Editing an antibody Fv against the toxin RelE

The target was the addiction module toxin RelE from the Parcubacteria group: MTLWHIEFSEEAENDVESLDKAIRKRVFNTLERLETHFDDMVPMPLGGLWKGFFKLRVGDWRIIHKVRTIENVLMIHYIDRGDKIYKRKK

The starting Fv, its heavy and light chains each numbered sequentially, was: VH: QVQLKESGPGILQPSQTLSLTCSFSGFSLKRPLGAISWIRQPSGKGLEWLAHIFFFGFEDYNPSLKSRLKISKDTSNNQVFLKITSVDTADTATYYCVQMRSDYWGQGTSVTVSS VL: DIVLTQSPGSLAVSLGQRATISCRASESLYTGYKNSLHWYQQKPGQPPKLLIYRASNRASGIPDRFSGSGSRTDFTLTINPVEADDVATYYCQQADFDSSTFGAGTKLEIK

Structure prediction before any mutation:
Amino acid sequence: MTLWHIEFSEEAENDVESLDKAIRKRVFNTLERLETHFDDMVPMPLGGLWKGFFKLRVGDWRIIHKVRTIENVLMIHYIDRGDKIYKRKK
Amino acid sequence: QVQLKESGPGILQPSQTLSLTCSFSGFSLKRPLGAISWIRQPSGKGLEWLAHIFFFGFEDYNPSLKSRLKISKDTSNNQVFLKITSVDTADTATYYCVQMRSDYWGQGTSVTVSS
Amino acid sequence: DIVLTQSPGSLAVSLGQRATISCRASESLYTGYKNSLHWYQQKPGQPPKLLIYRASNRASGIPDRFSGSGSRTDFTLTINPVEADDVATYYCQQADFDSSTFGAGTKLEIK
């Protein structure tokens, strides 16, 4: 029973501010699930230039995150549409 | 331990602006999914959600009251504020601040709008 | 707007018997992993006290004679057996990241 908590990068904060209300609600519910059920979730690791990062899918959107195991932090790096997310700077 | 305490004017007159303060302790404002809600209850009646503010900064309002409500926060002083403009006697109630998702409630502050 | 319809508005139950309170939502409260429906007990002069969160989970310190069930749109709070200390008003609440609403309440009395 590891107690995890979410933190946002500056980029993720800006990404959340640009979401319409309906998508934001779904993103927040997915983040709550990640925070409370991380140990039970199947990871979706990324490869290539994004090695070390993970994704969550919310409809057409993706939540890119990284695990800081020592601090028990789930760092949210980007929240963007699936066709745009891999064009972001790592 | 988590604590929340509401404060307000007690009594005010119709057309004035109601200003409420929620002072809290025992939890972090830096959690992005953390939020404080305002809920009210007229004497002998049910509970009505008014608004919430995420520590991240998002605000959501009860649609029927949205034009009269403004929620805000002061992160450095662990306070959340609610303003209700143009009050009338229907705004007479006990007002609670509540930590969302952990469900800690303040004791409430009584507000009476005198006729 | 999600509307919560509680029934009955009041009920009287003999000590030791079962009380059942219904809450019906105008749309599904299921978020993909949880039902965002909560039950509260409120006694006069006190703030509401959480009984059941996420439809079926008892809050800390709540005796197991309180139970919640249901999903999506139809939810039930069960008190079995009813004790004298259970005289109160009971509310259901939906709460999500964009809104919250309460049912109108159900007053429980001992007959």

Nothing was measured at the bench; all structures and effects on binding were computed predictions.

The first mutant changed light lysine 34 to tyrosine and, checked in silico, looked like a downgrade. The lysine had formed a salt bridge with target Glu32, and the tyrosine offered a neutral hydrogen bond instead. Neighbouring light Tyr33 also moved off target Glu32 and His37 toward Asn29 and Thr30. The lost charge, the displaced neighbour or both may have been responsible. The starting design remained the baseline.

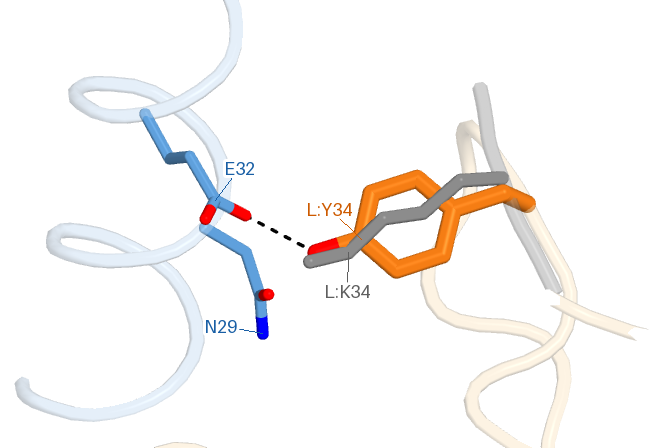
Light lysine 34 to tyrosine beside target Asn29 and Glu32, with the old side chain gray, the new one orange and target residues blue. In every panel, a dashed line is a polar contact in that particular model; the text goes by what most predictions agree on, which may be fewer bonds.

Under the edit of heavy arginine 31 to tyrosine, predicted affinity moved upward. In the first heavy loop, the arginine had rested against target His5, whereas the tyrosine lay against target Glu35 and hydrogen-bonded to it. That bond was not necessarily the cause, since an uncharged, more hydrophobic side chain may simply have suited the site. This mutant became the baseline.

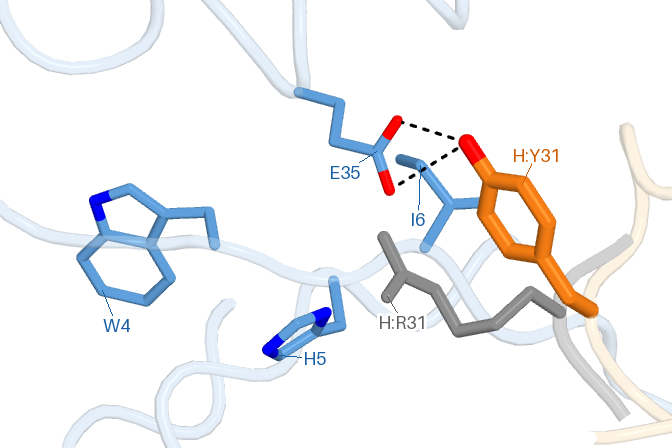
Heavy arginine 31 to tyrosine, with target Trp4, His5, Ile6 and Glu35.

The heavy phenylalanine 58 to leucine mutant was no different from the baseline in predicted binding. From the second heavy loop, the ring had touched target Val16, Glu17, Arg24 and Phe28. Leucine reached only Arg24 and Phe28, which suggested that nonpolar contact there was sufficient. The baseline kept its phenylalanine.

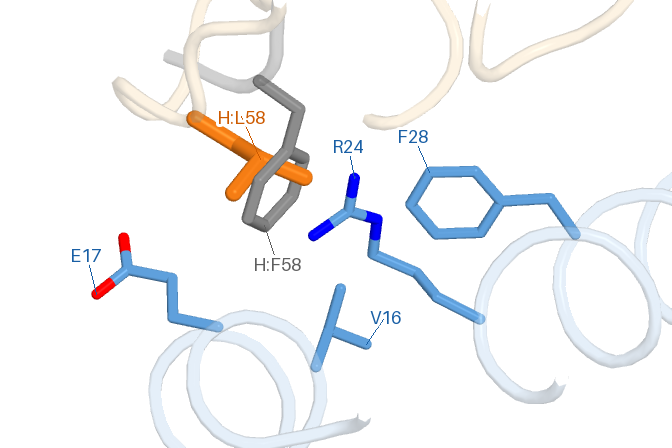
Heavy phenylalanine 58 to leucine, with target Val16, Glu17, Arg24 and Phe28.

With heavy phenylalanine 58 changed to glutamine, the Fv was expected to bind less avidly. The amide hydrogen-bonded to target Arg24 but gave up the ring's packing, and nearby heavy Phe56 shifted from target Phe8 and Glu13 to Val16 and Arg24. A polar bond apparently did not repay the loss of hydrophobic contact, and the edit was dropped.

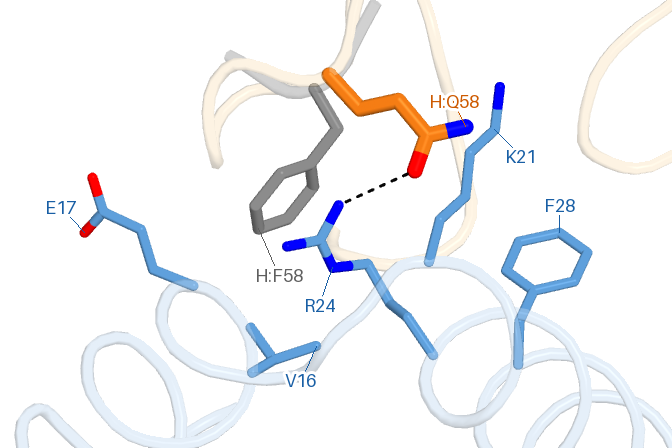
Heavy phenylalanine 58 to glutamine, with target Val16, Glu17, Lys21, Arg24 and Phe28.

Checked computationally, a mutant combining heavy phenylalanine 54 to tyrosine and heavy phenylalanine 58 to tyrosine looked like a step down. Heavy Tyr54 still met target Phe28, while heavy Tyr58 hydrogen-bonded to target Arg24 and left Val16, Glu17 and Phe28. Hydroxyl groups may have been unwelcome around this nonpolar patch, although neither edit could be blamed separately. Neither was kept.

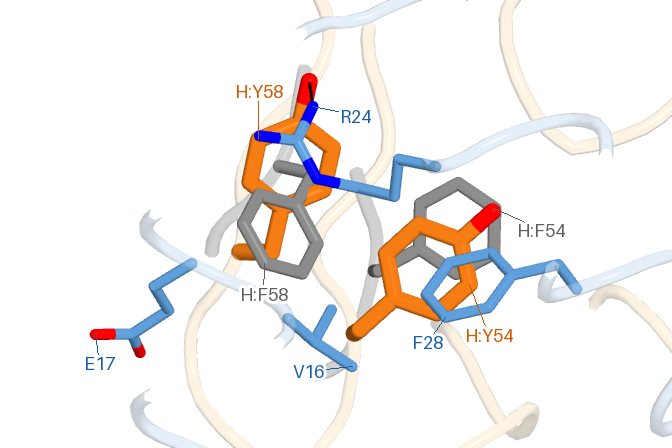
Heavy phenylalanines 54 and 58 to tyrosine, with target Val16, Glu17, Arg24 and Phe28.

Under heavy proline 32 to alanine together with heavy phenylalanine 58 to leucine, modelled affinity rose. Alanine preserved the proline's contacts with target Ile6, Glu7 and Phe8 and added a main-chain hydrogen bond to the backbone of Ile6. Unlike proline, alanine has an amide hydrogen to offer a strand. Heavy Leu58 lay against target Arg24 and Phe28, heavy Phe56 spread onto target Val16 and Phe28, and heavy Lys30 reached target Glu7. Because the leucine alone had been neutral, the alanine was the likelier source of the gain. Both edits entered the baseline.

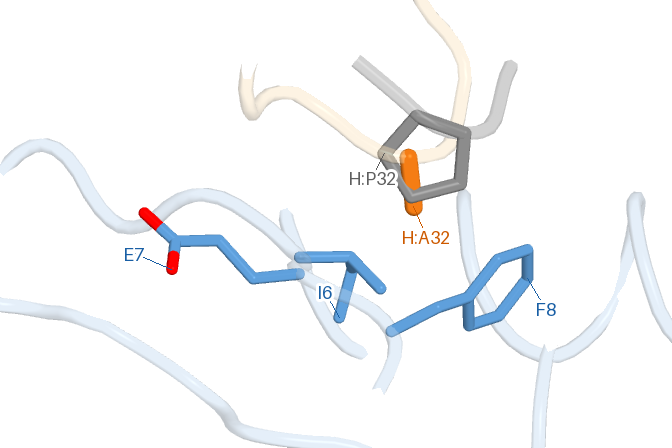
Heavy proline 32 to alanine, with target Ile6, Glu7 and Phe8.

The heavy leucine 33 to isoleucine mutant was a weaker predicted binder than the baseline. Isoleucine retained target Phe28 and Glu32 and added Leu31, but heavy Tyr31 lost hold of target Glu35. Branching close to the backbone may have disturbed the loop, though the contacts did not settle the cause. Leucine stayed.

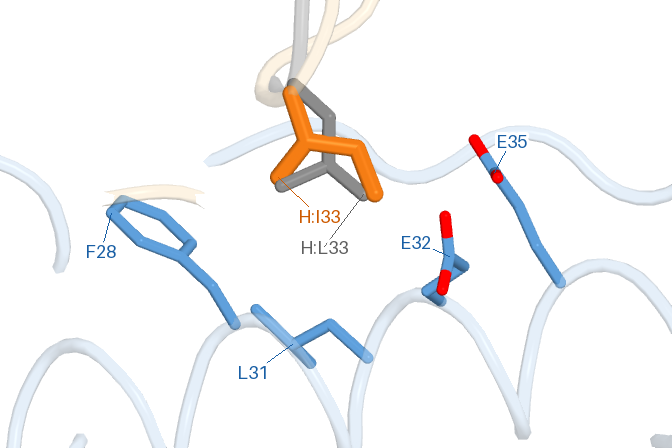
Heavy leucine 33 to isoleucine, with target Phe28, Leu31, Glu32 and Glu35.

With heavy tyrosine 31 changed to isoleucine, the Fv was expected to bind much as before. Tyrosine had by now been touching both His5 and Glu35 of the target, and isoleucine kept only His5. The hydrogen bond to Glu35 therefore seemed dispensable, given a bulky uncharged residue here. The baseline was unchanged.

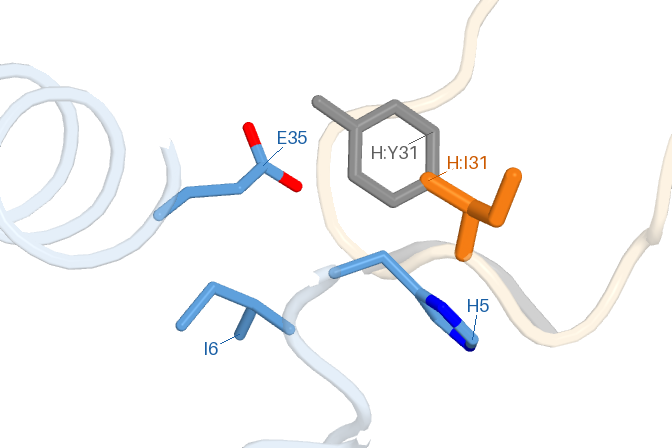
Heavy tyrosine 31 to isoleucine, with target His5, Ile6 and Glu35.

In silico, light threonine 31 to serine paired with light tyrosine 33 to arginine looked like a severe downgrade. From the first light loop, the tyrosine had lain along target Asn29, Glu32, Arg33 and His37 and hydrogen-bonded to Glu32. Arginine found no lasting contact, and serine only grazed Asn29, where threonine had packed. Loss of the ring was a plausible cause, but the edits were not separated. Both were discarded.

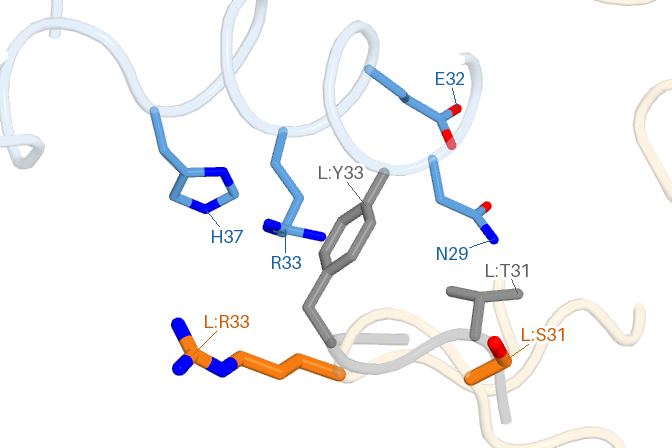
Light threonine 31 to serine and tyrosine 33 to arginine, with target Asn29, Glu32, Arg33 and His37.

Under light arginine 54 to asparagine, computed affinity hardly moved. This residue of the second light loop lost its salt bridge to target Glu32 and gained no stable partner. Light Lys34 and heavy Arg101 still paired with that glutamate, perhaps making the extra charge redundant. The edit was not carried forward.

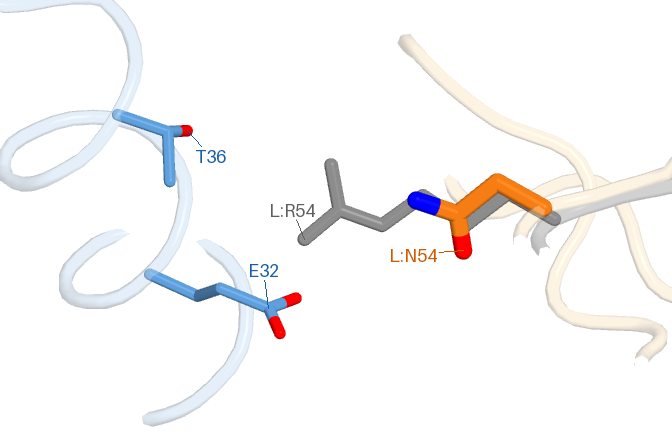
Light arginine 54 to asparagine, with target Glu32 and Thr36.

The light phenylalanine 97 to tyrosine mutant about matched the baseline in predicted binding. Either ring, projecting from the third light loop, covered target Phe28, Asn29 and Glu32. The hydroxyl added a hydrogen bond to Glu32, which may only have repaid the cost of taking it out of water. Phenylalanine was retained.

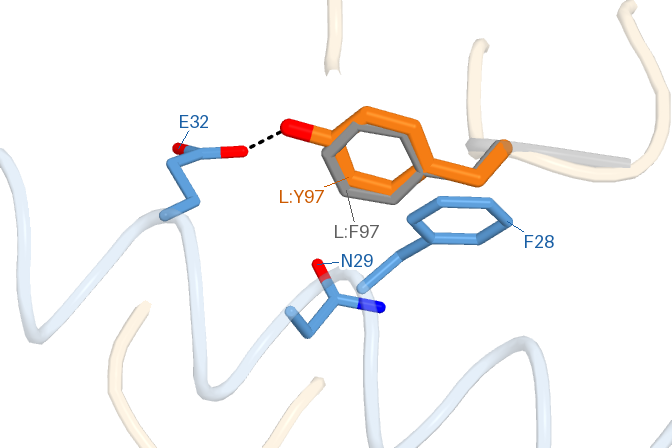
Light phenylalanine 97 to tyrosine, with target Phe28, Asn29 and Glu32.

With heavy phenylalanine 54 to asparagine and light aspartate 98 to leucine, the Fv was predicted to bind far less avidly. The phenylalanine had pressed against target Phe28, and the aspartate had formed a salt bridge with target Lys25. The mutant could not be placed reliably on the target, so its contacts and each edit's share of the loss remained unknown. The baseline stood.

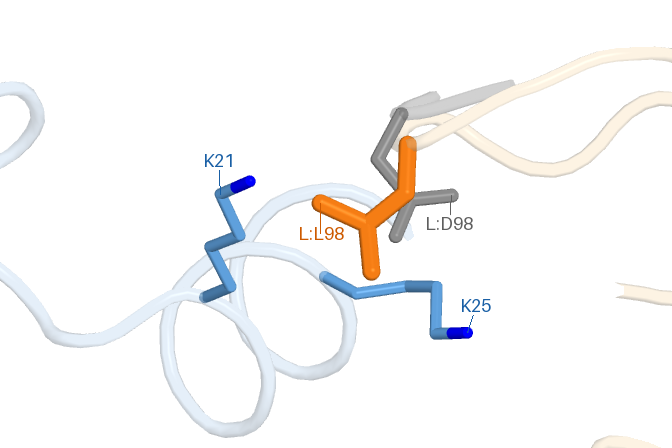
Light aspartate 98 to leucine near target Lys21 and Lys25, with the mutant overlaid on the earlier design's pose.

Checked by computation, light glycine 32 to aspartate looked like a change for the worse. Glycine had made no persistent contact, and aspartate gained a hydrogen bond to target Asn29. On either side, however, light Thr31 left Asn29 and light Tyr33 lost its bond to target Glu32. Glycine's flexibility may have helped position those neighbours, and it stayed in the baseline.

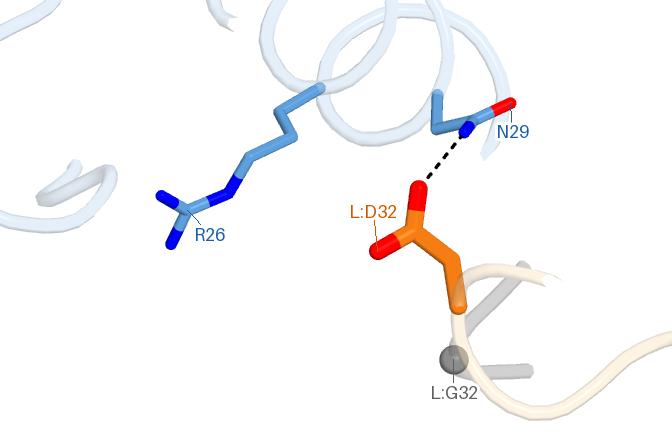
Light glycine 32 to aspartate, with target Arg26 and Asn29.

Under heavy alanine 32 to phenylalanine, predicted affinity fell steeply. The backbone bond to target Ile6 disappeared, along with the packing on Ile6, Glu7 and Phe8. Heavy Lys30 and Tyr31 also parted from target Glu7 and Glu35, respectively. The ring was probably too large for so close an approach to the strand, and the edit was rejected.

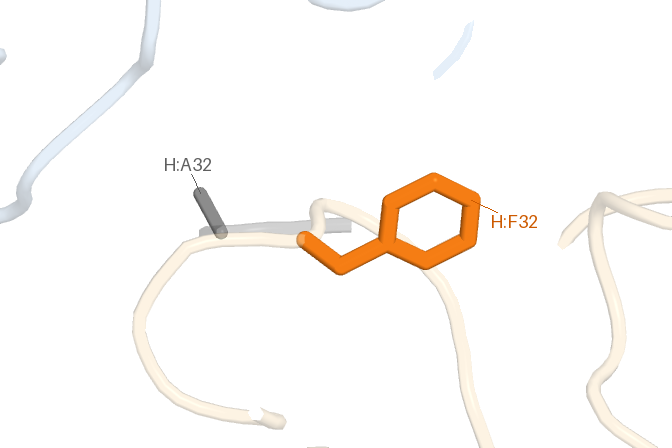
Heavy alanine 32 to phenylalanine, with the old binder overlaid on the new pose and no target residue near enough to draw.

The mutant carrying heavy alanine 32 to proline and light tyrosine 33 to phenylalanine was modelled as a weaker binder than the baseline. Both residues kept much of the earlier packing, but proline forfeited the backbone bond to target Ile6, and phenylalanine lost the hydrogen bond to target Glu32 and the contact with Asn29. Restoring proline could have sufficed to explain the decline, leaving the value of the hydroxyl uncertain. Neither edit was adopted.

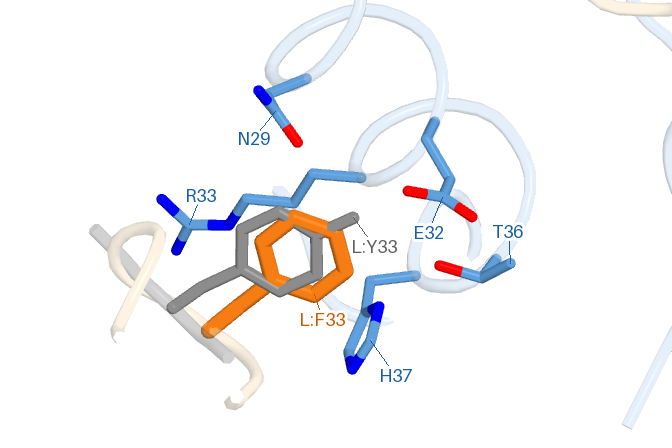
Light tyrosine 33 to phenylalanine, with target Asn29, Glu32, Arg33, Thr36 and His37.

With light tyrosine 33 to aspartate and light aspartate 98 to glutamate, the Fv was expected to bind much more weakly. In place of the ring's broad contact, light Asp33 merely brushed target Arg33, and it brought a negative charge into the neighbourhood of target Glu32. Light Glu98 exchanged the salt bridge with target Lys25 for contact with Lys21. Either edit could have contributed, and both were set aside.

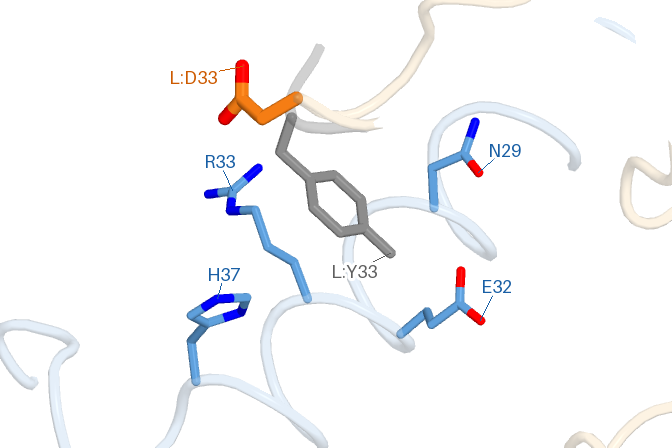
Light tyrosine 33 to aspartate, with target Asn29, Glu32, Arg33 and His37.

Examined alone in silico, light tyrosine 33 to alanine looked like a major downgrade. The methyl group maintained none of the tyrosine's contacts, and light Thr31 also slipped off target Asn29. This single edit isolated the tyrosine's importance, which probably lay largely in a broad ring resting along the target helix. Tyrosine was kept.

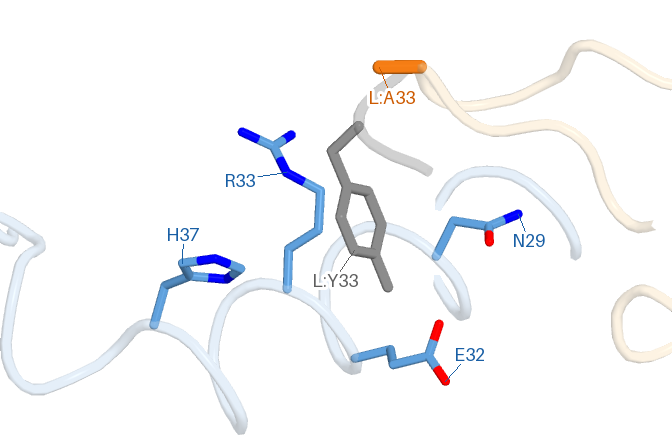
Light tyrosine 33 to alanine, with target Asn29, Glu32, Arg33 and His37.

Under heavy leucine 33 to tyrosine, computed affinity dropped sharply. Leucine had sat against target Phe28 and Glu32. Tyrosine kept Glu32 but left Phe28 and hydrogen-bonded to target Glu35, while heavy Tyr31 lost Glu35 and heavy Lys30 lost target Glu7. The larger, more polar side chain seemed not to fit without rearranging the loop, and it was not adopted.

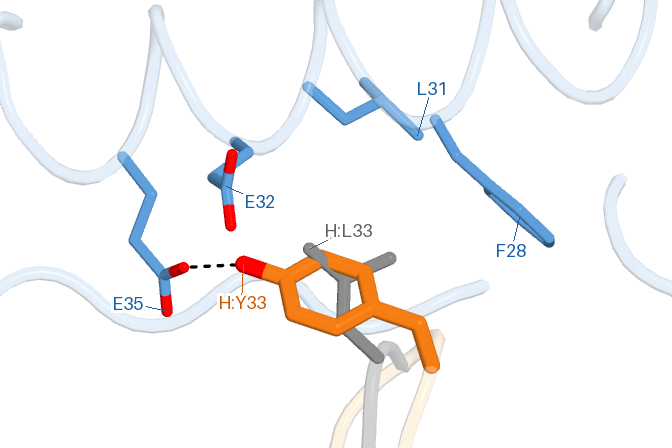
Heavy leucine 33 to tyrosine, with target Phe28, Leu31, Glu32 and Glu35.

The best design carried heavy arginine 31 to tyrosine, heavy proline 32 to alanine and heavy phenylalanine 58 to leucine. Its interface was modelled with confidence, and it was predicted to bind far better than the starting Fv. Its sequence was: VH: QVQLKESGPGILQPSQTLSLTCSFSGFSLKYALGAISWIRQPSGKGLEWLAHIFFFGLEDYNPSLKSRLKISKDTSNNQVFLKITSVDTADTATYYCVQMRSDYWGQGTSVTVSS VL: DIVLTQSPGSLAVSLGQRATISCRASESLYTGYKNSLHWYQQKPGQPPKLLIYRASNRASGIPDRFSGSGSRTDFTLTINPVEADDVATYYCQQADFDSSTFGAGTKLEIK

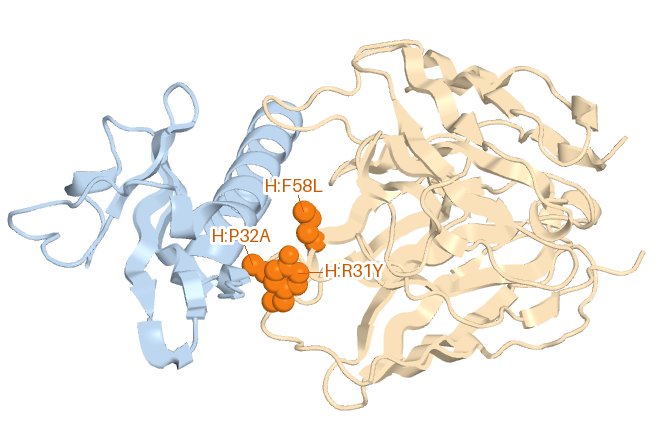
The final complex, with the target pale blue, the binder pale orange and side chains differing from the start as orange spheres.

Along the target strand from His5 to Phe8, the predictions favored a small residue at heavy 32 that could hydrogen-bond through its backbone, beside an uncharged tyrosine or isoleucine at heavy 31. Around target Phe28 they favored hydrophobic side chains: leucine at heavy 33, leucine or phenylalanine at heavy 58, and the rings of heavy Phe54, heavy Phe56 and light Phe97, the last replaceable by tyrosine. On the helix from target Asn29 to His37, they favored light Tyr33, flanked by Gly32 and by Lys34, whose charge met target Glu32. Light Asp98 complemented target Lys25, though it was never edited alone.

The predictions disfavored bulk at heavy 32 and probably proline there, isoleucine or tyrosine at heavy 33, a polar amide at heavy 58, and removal of the ring at light 33. New side-chain hydrogen bonds were generally a poor exchange when they cost hydrophobic packing, a salt bridge or the placement of light Tyr33.